# Editing an antibody against a nucleoside diphosphate kinase regulator

Target, the nucleoside diphosphate kinase regulator from Solimonas: MSRALRPAPPLLIERGQYERLRAVALAALDALPELAGTLLDEIERATLVGADALPADVVALGRAVRYQDEASGAIRSVRVVLPHEADPATQRISVLTPVGAALIGLREAQRMPWTLNGETRVLSVLRVGELS

Starting antibody Fv: VH: QVQLQQSGPGLVKPSQTLSLTCGISGDSISSSSAFWNWLRQSPSRGLEWLGRTRLDKSVTNDYAVSMKSRITINPDTSRNQFSLQLNSVTPEDTAVYYCARIPLLGGLPSRPLEVVWGRGTLVTVSS VL: QSVLTQPPSASGTPGQRVTISCSGSSSNIGANAVNWYQQVPGKPPKLLIYYDDERASGVSDRFSGSKSGTSASLAISGLQSEDEADYYCEAYDDSLKGGVFGGGTKLTVL

Computed backbone of the complex, before any changes:
Amino acid sequence: MSRALRPAPPLLIERGQYERLRAVALAALDALPELAGTLLDEIERATLVGADALPADVVALGRAVRYQDEASGAIRSVRVVLPHEADPATQRISVLTPVGAALIGLREAQRMPWTLNGETRVLSVLRVGELS
Amino acid sequence: QVQLQQSGPGLVKPSQTLSLTCGISGDSISSSSAFWNWLRQSPSRGLEWLGRTRLDKSVTNDYAVSMKSRITINPDTSRNQFSLQLNSVTPEDTAVYYCARIPLLGGLPSRPLEVVWGRGTLVTVSS
Amino acid sequence: QSVLTQPPSASGTPGQRVTISCSGSSSNIGANAVNWYQQVPGKPPKLLIYYDDERASGVSDRFSGSKSGTSASLAISGLQSEDEADYYCEAYDDSLKGGVFGGGTKLTVL
Repeated sequence: MSRALRPAPPLLIERGQYERLRAVALAALDALPELAGTLLDEIERATLVGADALPADVVALGRAVRYQDEASGAIRSVRVVLPHEADPATQRISVLTPVGAALIGLREAQRMPWTLNGETRVLSVLRVGELS
Repeated sequence: QVQLQQSGPGLVKPSQTLSLTCGISGDSISSSSAFWNWLRQSPSRGLEWLGRTRLDKSVTNDYAVSMKSRITINPDTSRNQFSLQLNSVTPEDTAVYYCARIPLLGGLPSRPLEVVWGRGTLVTVSS
Repeated sequence: QSVLTQPPSASGTPGQRVTISCSGSSSNIGANAVNWYQQVPGKPPKLLIYYDDERASGVSDRFSGSKSGTSASLAISGLQSEDEADYYCEAYDDSLKGGVFGGGTKLTVL
């Protein structure tokens, strides 16, 4: 049995985005079983909301997000996107990456444990939405 | 209100160890909510980050690549302070040394950012 | 040699707008937030701007920051004599795993 040191934060996902996230995670199970499985577990525990009910401060596909990696203190700005839309030059990261999977559905001020190269780290959502 | 008090000798001979201490009031070195940094500044080299420490269940230290072979930063929870030791100094290590608190920002977006610097300690490395 | 590149000096007259540039790379400014510090002679640096464009507590709205690609800029509008100081940019560098600074810009108010 797993005893998490802190509960996973609650997630909010728009229903149409949930369906797309589930599809890409299922398609990736053979190639990326641990990451795709983690993403599936996260989105299946999420509270689903209608298209116009997703709060603006929730990380969603296509929204800008500023986050901090608490291990390094580094602060980064990205957009989480579907895998085929990823573009590092414009800071668009796939949801099928450790950071992308960890960010989706989180709200401003939430902290999320995530794993990078076997190391558990914490990221913090600082701001969601267009950056000035 | 967080404040940092630096102490240590201002004159060190070449080949010896430079040793400085930064006392903390208004926060705890044991808090995982900040990095505790050492930096230095000289006219020829400008402002340089030397390294940092953070306690999050265990001590994590990061050192600048250029300093890694000579530097040690130690937190002291019983005295609520952290130290800098720089071995084998040369006159090129003459600088004003600063300690600084750099907070992590997560969890409370309305929480004020308290980036705090010590007042600086001039350390001269000379025979 | 500083990792981030700033002009060594800048100048303006009271009331003018001055900008100070900071040039870096994809491993620092291109990936990570930029901070700006003001340093008055004889004092430690003081945080001015963080997150590329957010003002620290108590900092006048005459100061603003921006970032594009691997370059950042600090702007000071309505220049005043008390703005005469050294200004440093700083960012985390993913390759060096630590903070990197510009060489500083000495701002003179004429």

The site centres on target residues Arg66 to Arg76, two strands joined by a loop. The heavy chain mainly meets the turn around target Glu70 and Ser72, while the light chain meets target Ile75, Arg66, Arg76 and Arg127. Numbering is sequential along each chain.

All structures and binding outcomes here are computed, not measured. Each variant is built on the incumbent, the best design so far, and its edits carry forward only if it replaces that design.

## Heavy Phe35Arg/Leu105Ile

Q: Would heavy Phe35Arg/Leu105Ile help or hurt the interaction?

A: Hurt, and badly, the prediction says. Heavy Phe35 rests against target Ser72 and Gly73, while heavy Leu105 contacts target Ile75 and hydrogen-bonds through its backbone to target Gln68. The variant has no reliable pose, so the cause is unclear.

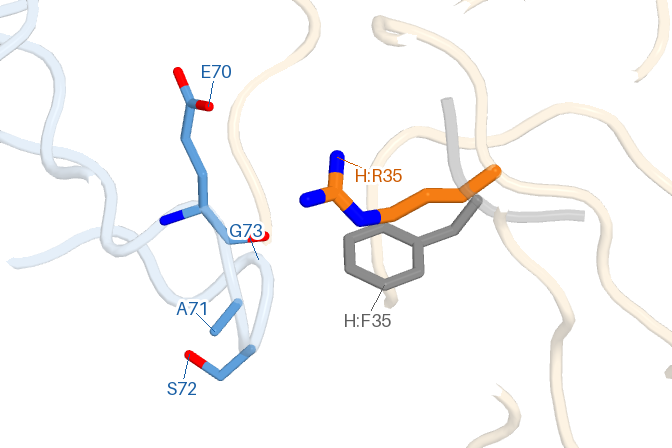
Heavy Phe35Arg laid onto the incumbent's pose near target Glu70 to Gly73, with the old side chain gray, the new orange and the target blue. Dashes in these pictures mark polar contacts in a single prediction; some don't hold up in repeat predictions, and the text doesn't count them.

## Heavy Arg52Glu/Gly106Ser

Q: How does heavy Arg52Glu/Gly106Ser rate as a modification?

A: Very harmful to predicted binding. Heavy Arg52 hydrogen-bonds to the backbone of target Ser72, whereas heavy Gly106 only grazes the target. Glutamate cannot donate that bond, a possible explanation, though the variant cannot be placed with confidence.

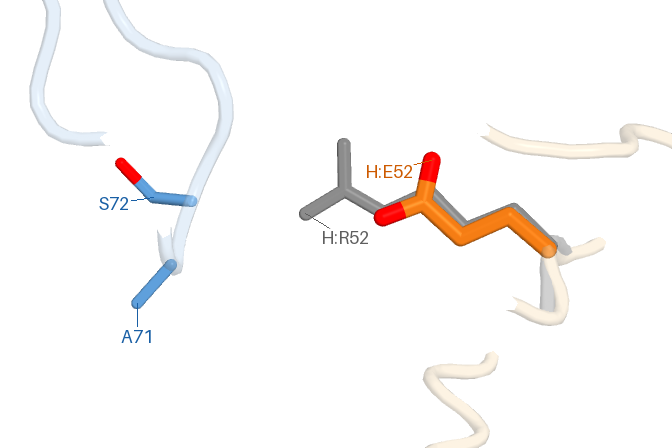
Heavy Arg52Glu laid onto the incumbent's pose beside target Ala71 and Ser72.

## Heavy Leu104Tyr/light Asn32His

Q: Does heavy Leu104Tyr/light Asn32His give better affinity than the incumbent has?

A: No, far poorer predicted affinity. Heavy Leu104 lies against target Gln68 and Glu70, and light Asn32 hydrogen-bonds to target Arg76. Bulkier rings may fit poorly, but no dependable pose emerges to confirm it.

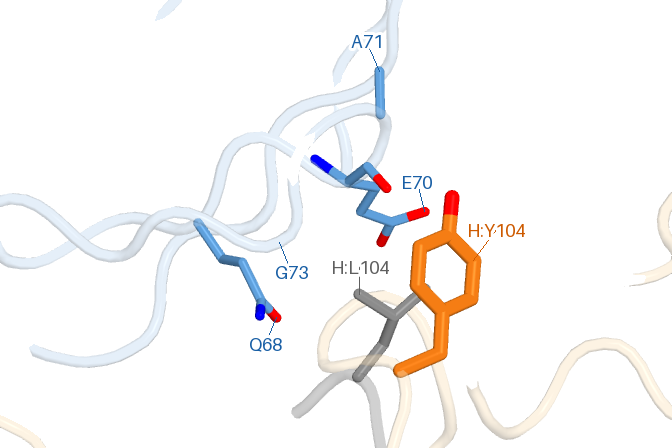
Heavy Leu104Tyr laid onto the incumbent's pose near target Gln68 and Glu70.

## Heavy Leu105Gly/Pro109Ile

Q: Would heavy Leu105Gly/Pro109Ile be preferred over the incumbent?

A: Yes, it is predicted to bind better and becomes the incumbent. Heavy Gly105 gives up contact with target Ile75 but keeps the backbone hydrogen bond to target Gln68. Heavy Ile109 brushes target Ala109, where proline had no steady contact. Both edits may loosen CDR-H3 and let it settle better, but neither can be credited alone.

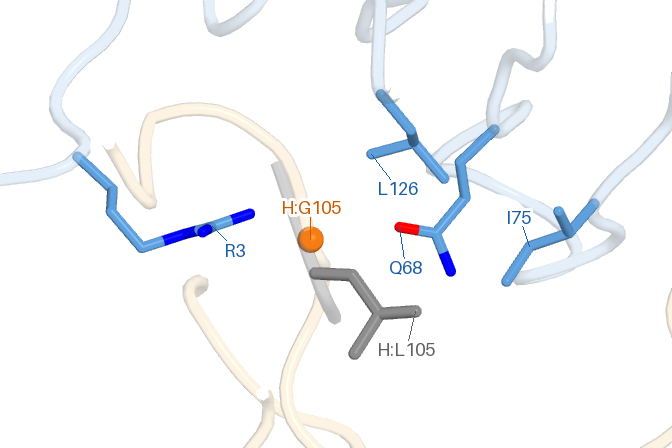
Heavy Leu105Gly with target Arg3, Gln68, Ile75 and Leu126.

## Heavy Gly106Ala/light Asp94Asn

Q: Would heavy Gly106Ala/light Asp94Asn help or hurt?

A: Neither, really, as modelled, so the incumbent stays. Heavy position 106 loses the incumbent's backbone hydrogen bond to target Arg3, and light position 94 trades its salt bridge with target Arg76 for a hydrogen bond. Light Asp52 and Asp53 also lose salt bridges, while light Glu54 gains one to target Arg66, perhaps compensating in part.

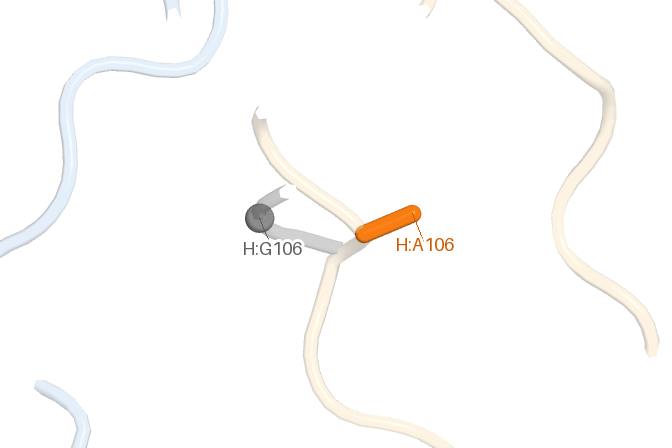
Heavy Gly106Ala, with the incumbent laid onto the new pose and no target residue close enough to draw.

## Heavy Phe35Tyr/Arg52Tyr

Q: How does heavy Phe35Tyr/Arg52Tyr rate?

A: Very harmful, by prediction. Both original residues engage target Ser72, and the variant finds no trustworthy pose. Both replacements of heavy Arg52 have now fared badly, suggesting that its long hydrogen-bond donor suits this loop, although neither came alone.

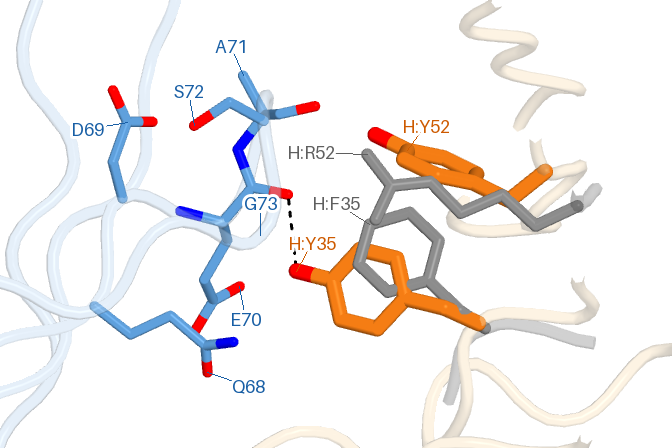
Heavy Phe35Tyr/Arg52Tyr with target Gln68 to Gly73.

## Heavy Arg54Leu/Gly106Val

Q: Does heavy Arg54Leu/Gly106Val improve affinity?

A: No, computed affinity is much poorer. Heavy Arg54 holds target Glu70 by a salt bridge and a hydrogen bond to its backbone, and leucine supplies neither. Heavy Val106 loses the bond to target Arg3 and skims target Ile93, with the antibody in a different pose.

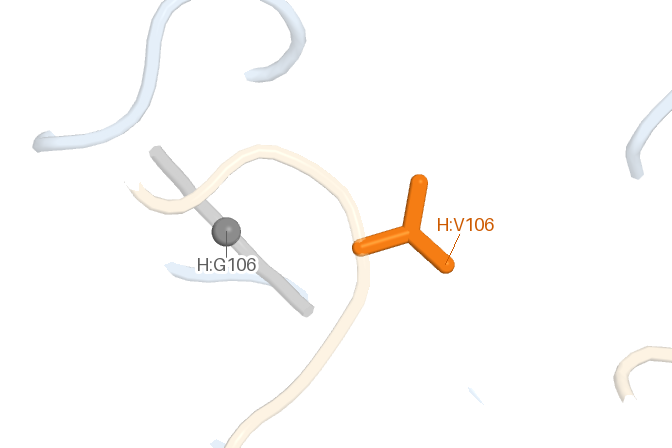
Heavy Gly106Val, with the incumbent laid onto the new pose and no target residue within drawing range.

## Heavy Ser32Asp/light Gly99Leu

Q: Would heavy Ser32Asp/light Gly99Leu be preferred for engaging the target?

A: Yes, it is expected to bind better, and both edits carry forward. Heavy Ser32 had no steady contact, but aspartate forms a salt bridge and a backbone hydrogen bond with target Arg3. Light position 99 stays off the target, so the new pairing is a plausible, though unisolated, cause.

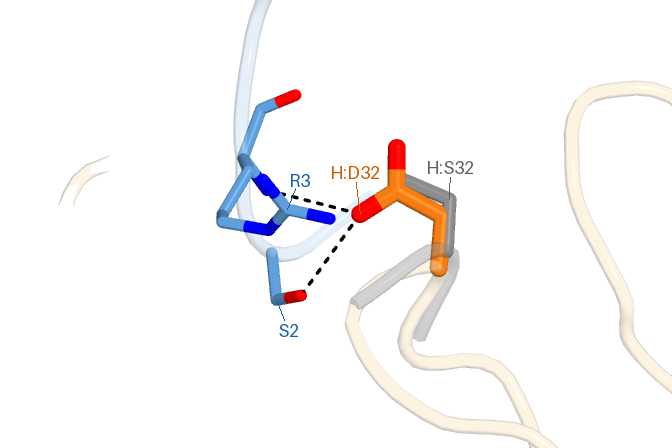
Heavy Ser32Asp with target Ser2 and Arg3.

## Heavy Arg54Leu/Leu108Lys

Q: Would heavy Arg54Leu/Leu108Lys help or hurt?

A: Hurt, in the prediction. Removing heavy Arg54 takes a positive charge away from target Arg3 but sacrifices the bonds to target Glu70, apparently a poor trade. Heavy Lys108 also loses leucine's faint contact with target Ala109, and the salt bridge from heavy Asp32 disappears.

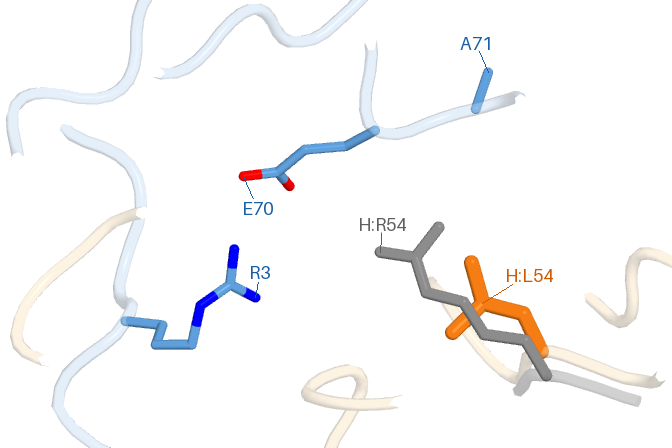
Heavy Arg54Leu with target Arg3, Glu70 and Ala71.

## Heavy Gly106Gln/light Asp53Ser

Q: How would you rate heavy Gly106Gln/light Asp53Ser?

A: Most likely neutral, as computed, and the incumbent remains. Heavy Gln106 exchanges the backbone bond to target Arg3 for glancing contacts, including target Glu70 and Leu126. Light Ser53 loses aspartate's salt bridge to target Arg127. The contacts do not explain why these losses cost so little.

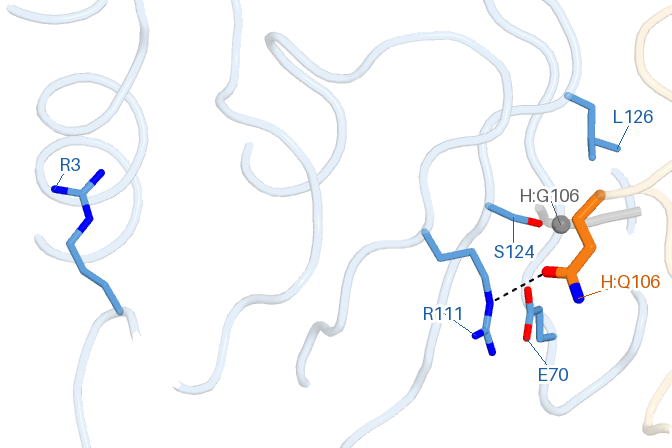
Heavy Gly106Gln with target Arg3, Glu70, Arg111, Ser124 and Leu126.

## Heavy Ser31Glu/Leu104Lys

Q: Does heavy Ser31Glu/Leu104Lys give better affinity?

A: No, poorer modelled affinity. Heavy position 31 has no steady contact either way. Heavy Leu104 sat against target Arg3, Gln68 and Glu70, while lysine only skims the last two. The pose shifts, and heavy Asp32 loses its hold on target Arg3. Together with the tyrosine variant, this suggests that heavy position 104 prefers a compact nonpolar side chain.

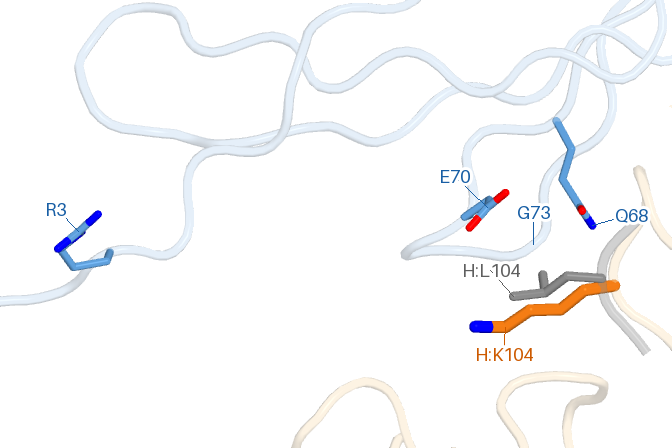
Heavy Leu104Lys with target Arg3, Gln68, Glu70 and Gly73.

## Heavy Leu113Tyr/light Tyr51Ala

Q: Would heavy Leu113Tyr/light Tyr51Ala be preferred over the incumbent?

A: Yes, predicted binding improves, making it the new incumbent. Light Ala51 loses contact with target Leu126 but still meets target Ile75 and Arg66, adding a backbone hydrogen bond to the latter. Heavy Tyr113 newly grazes target Ile75. As the pose shifts, heavy Leu104 and Gly106 lose contacts, while heavy Leu108 settles against target Ala109 and Leu126, perhaps using room the old ring vacates.

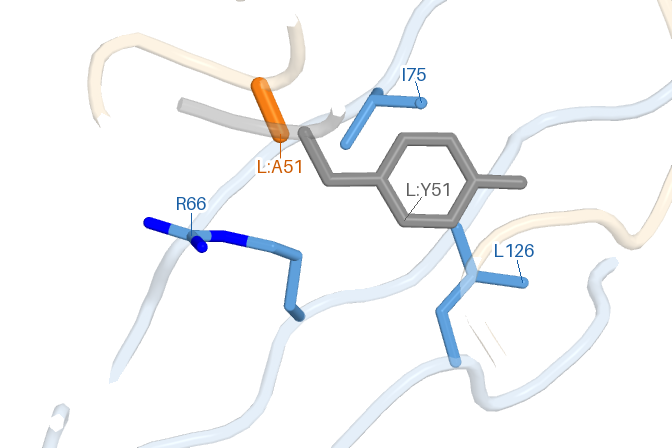
Light Tyr51Ala with target Arg66, Ile75 and Leu126.

## Heavy Gly107Asp/light Ala51Gln

Q: Would heavy Gly107Asp/light Ala51Gln help or hurt?

A: It is predicted to hurt. Light Gln51 keeps alanine's contacts and adds a hydrogen bond to target Arg66. However, heavy Asp107 loses glycine's slight touch on target Leu126, and light Asn32 leaves target Ala74. The extra bond apparently fails to offset the other changes, and either edit could be responsible.

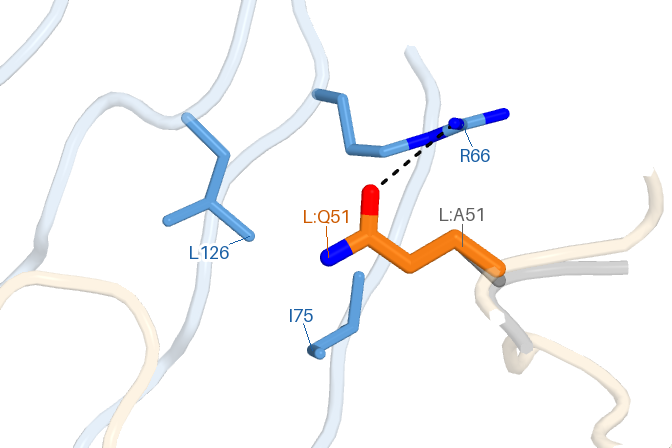
Light Ala51Gln with target Arg66, Ile75 and Leu126.

## Heavy Arg54Ala/light Glu54Asp

Q: How does heavy Arg54Ala/light Glu54Asp rate?

A: Harmful to computed binding. Light Asp54 preserves the salt bridges to target Arg66 and Arg127, whereas heavy Ala54 loses the bonds to target Glu70. That points to the missing arginine, consistent with both heavy Arg54Leu variants.

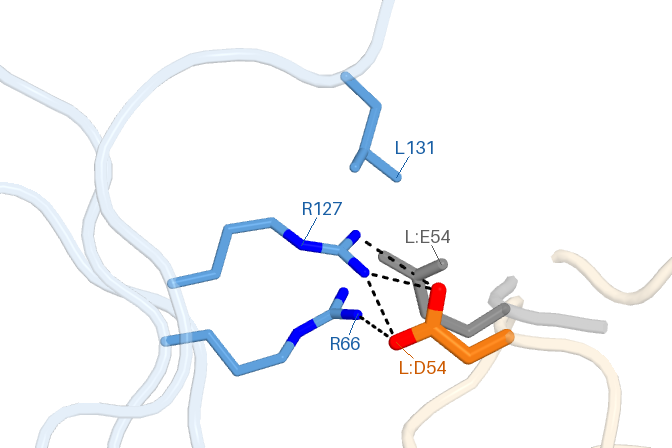
Light Glu54Asp with target Arg66, Arg127 and Leu131.

## Heavy Leu108Tyr/Arg111Ile

Q: Does heavy Leu108Tyr/Arg111Ile improve on the incumbent's affinity?

A: No, predicted affinity is about equal. Heavy Tyr108 covers target Ala109 and Leu126 as leucine does. Heavy Ile111 loses arginine's hydrogen bond to the backbone of target Met1 and its contact with target Arg3, but relief from like-charge repulsion may balance that.

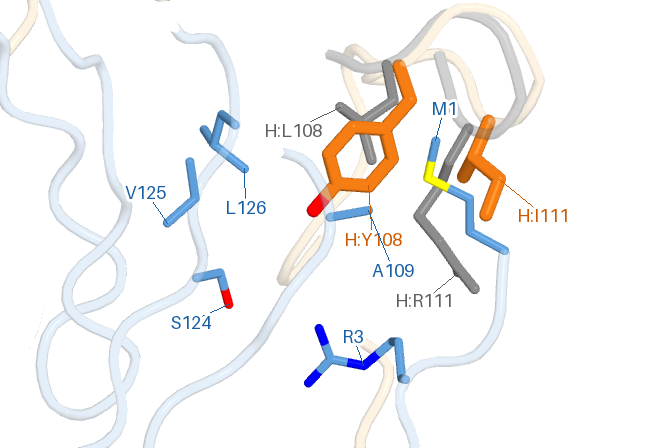
Heavy Leu108Tyr/Arg111Ile with target Met1, Arg3, Ala109 and Leu126.

## The resulting design

The best design carries heavy Ser32Asp/Leu105Gly/Pro109Ile/Leu113Tyr and light Tyr51Ala/Gly99Leu. It is predicted to bind far better than the start, with a confidently modelled interface.

Final sequence: VH: QVQLQQSGPGLVKPSQTLSLTCGISGDSISSDSAFWNWLRQSPSRGLEWLGRTRLDKSVTNDYAVSMKSRITINPDTSRNQFSLQLNSVTPEDTAVYYCARIPLGGGLISRPYEVVWGRGTLVTVSS VL: QSVLTQPPSASGTPGQRVTISCSGSSSNIGANAVNWYQQVPGKPPKLLIYADDERASGVSDRFSGSKSGTSASLAISGLQSEDEADYYCEAYDDSLKGLVFGGGTKLTVL

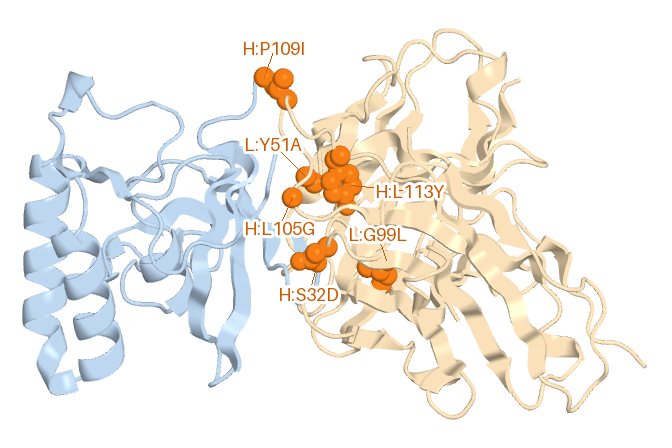
The final complex, with the target pale blue, the binder pale orange and side chains that differ from the start as orange spheres.

## What this target wants

Since all edits came in pairs, preferences at single positions are inferences. Around target Glu70 and Ser72, the predictions favor arginines at heavy 52 and 54 for polar bonds, with heavy Phe35 and Leu104 for packing. They favor acidic side chains near the target's arginines: heavy Asp32 by Arg3 (though only its backbone bond persists), light Asp53 and Glu54 by Arg66 and Arg127, and light Asp94 by Arg76, which light Asn32 also engages. Of these acids, light Asp53 and Asp94 appear replaceable by neutral polar residues.

Small residues suit heavy 105 and light 51, where the backbone supplies the hydrogen bond, and either leucine or tyrosine at heavy 108 covers target Ala109 and Leu126. The predictions argue against replacing heavy Phe35, Arg52 or Arg54, and against putting a ring or a positive charge at heavy 104.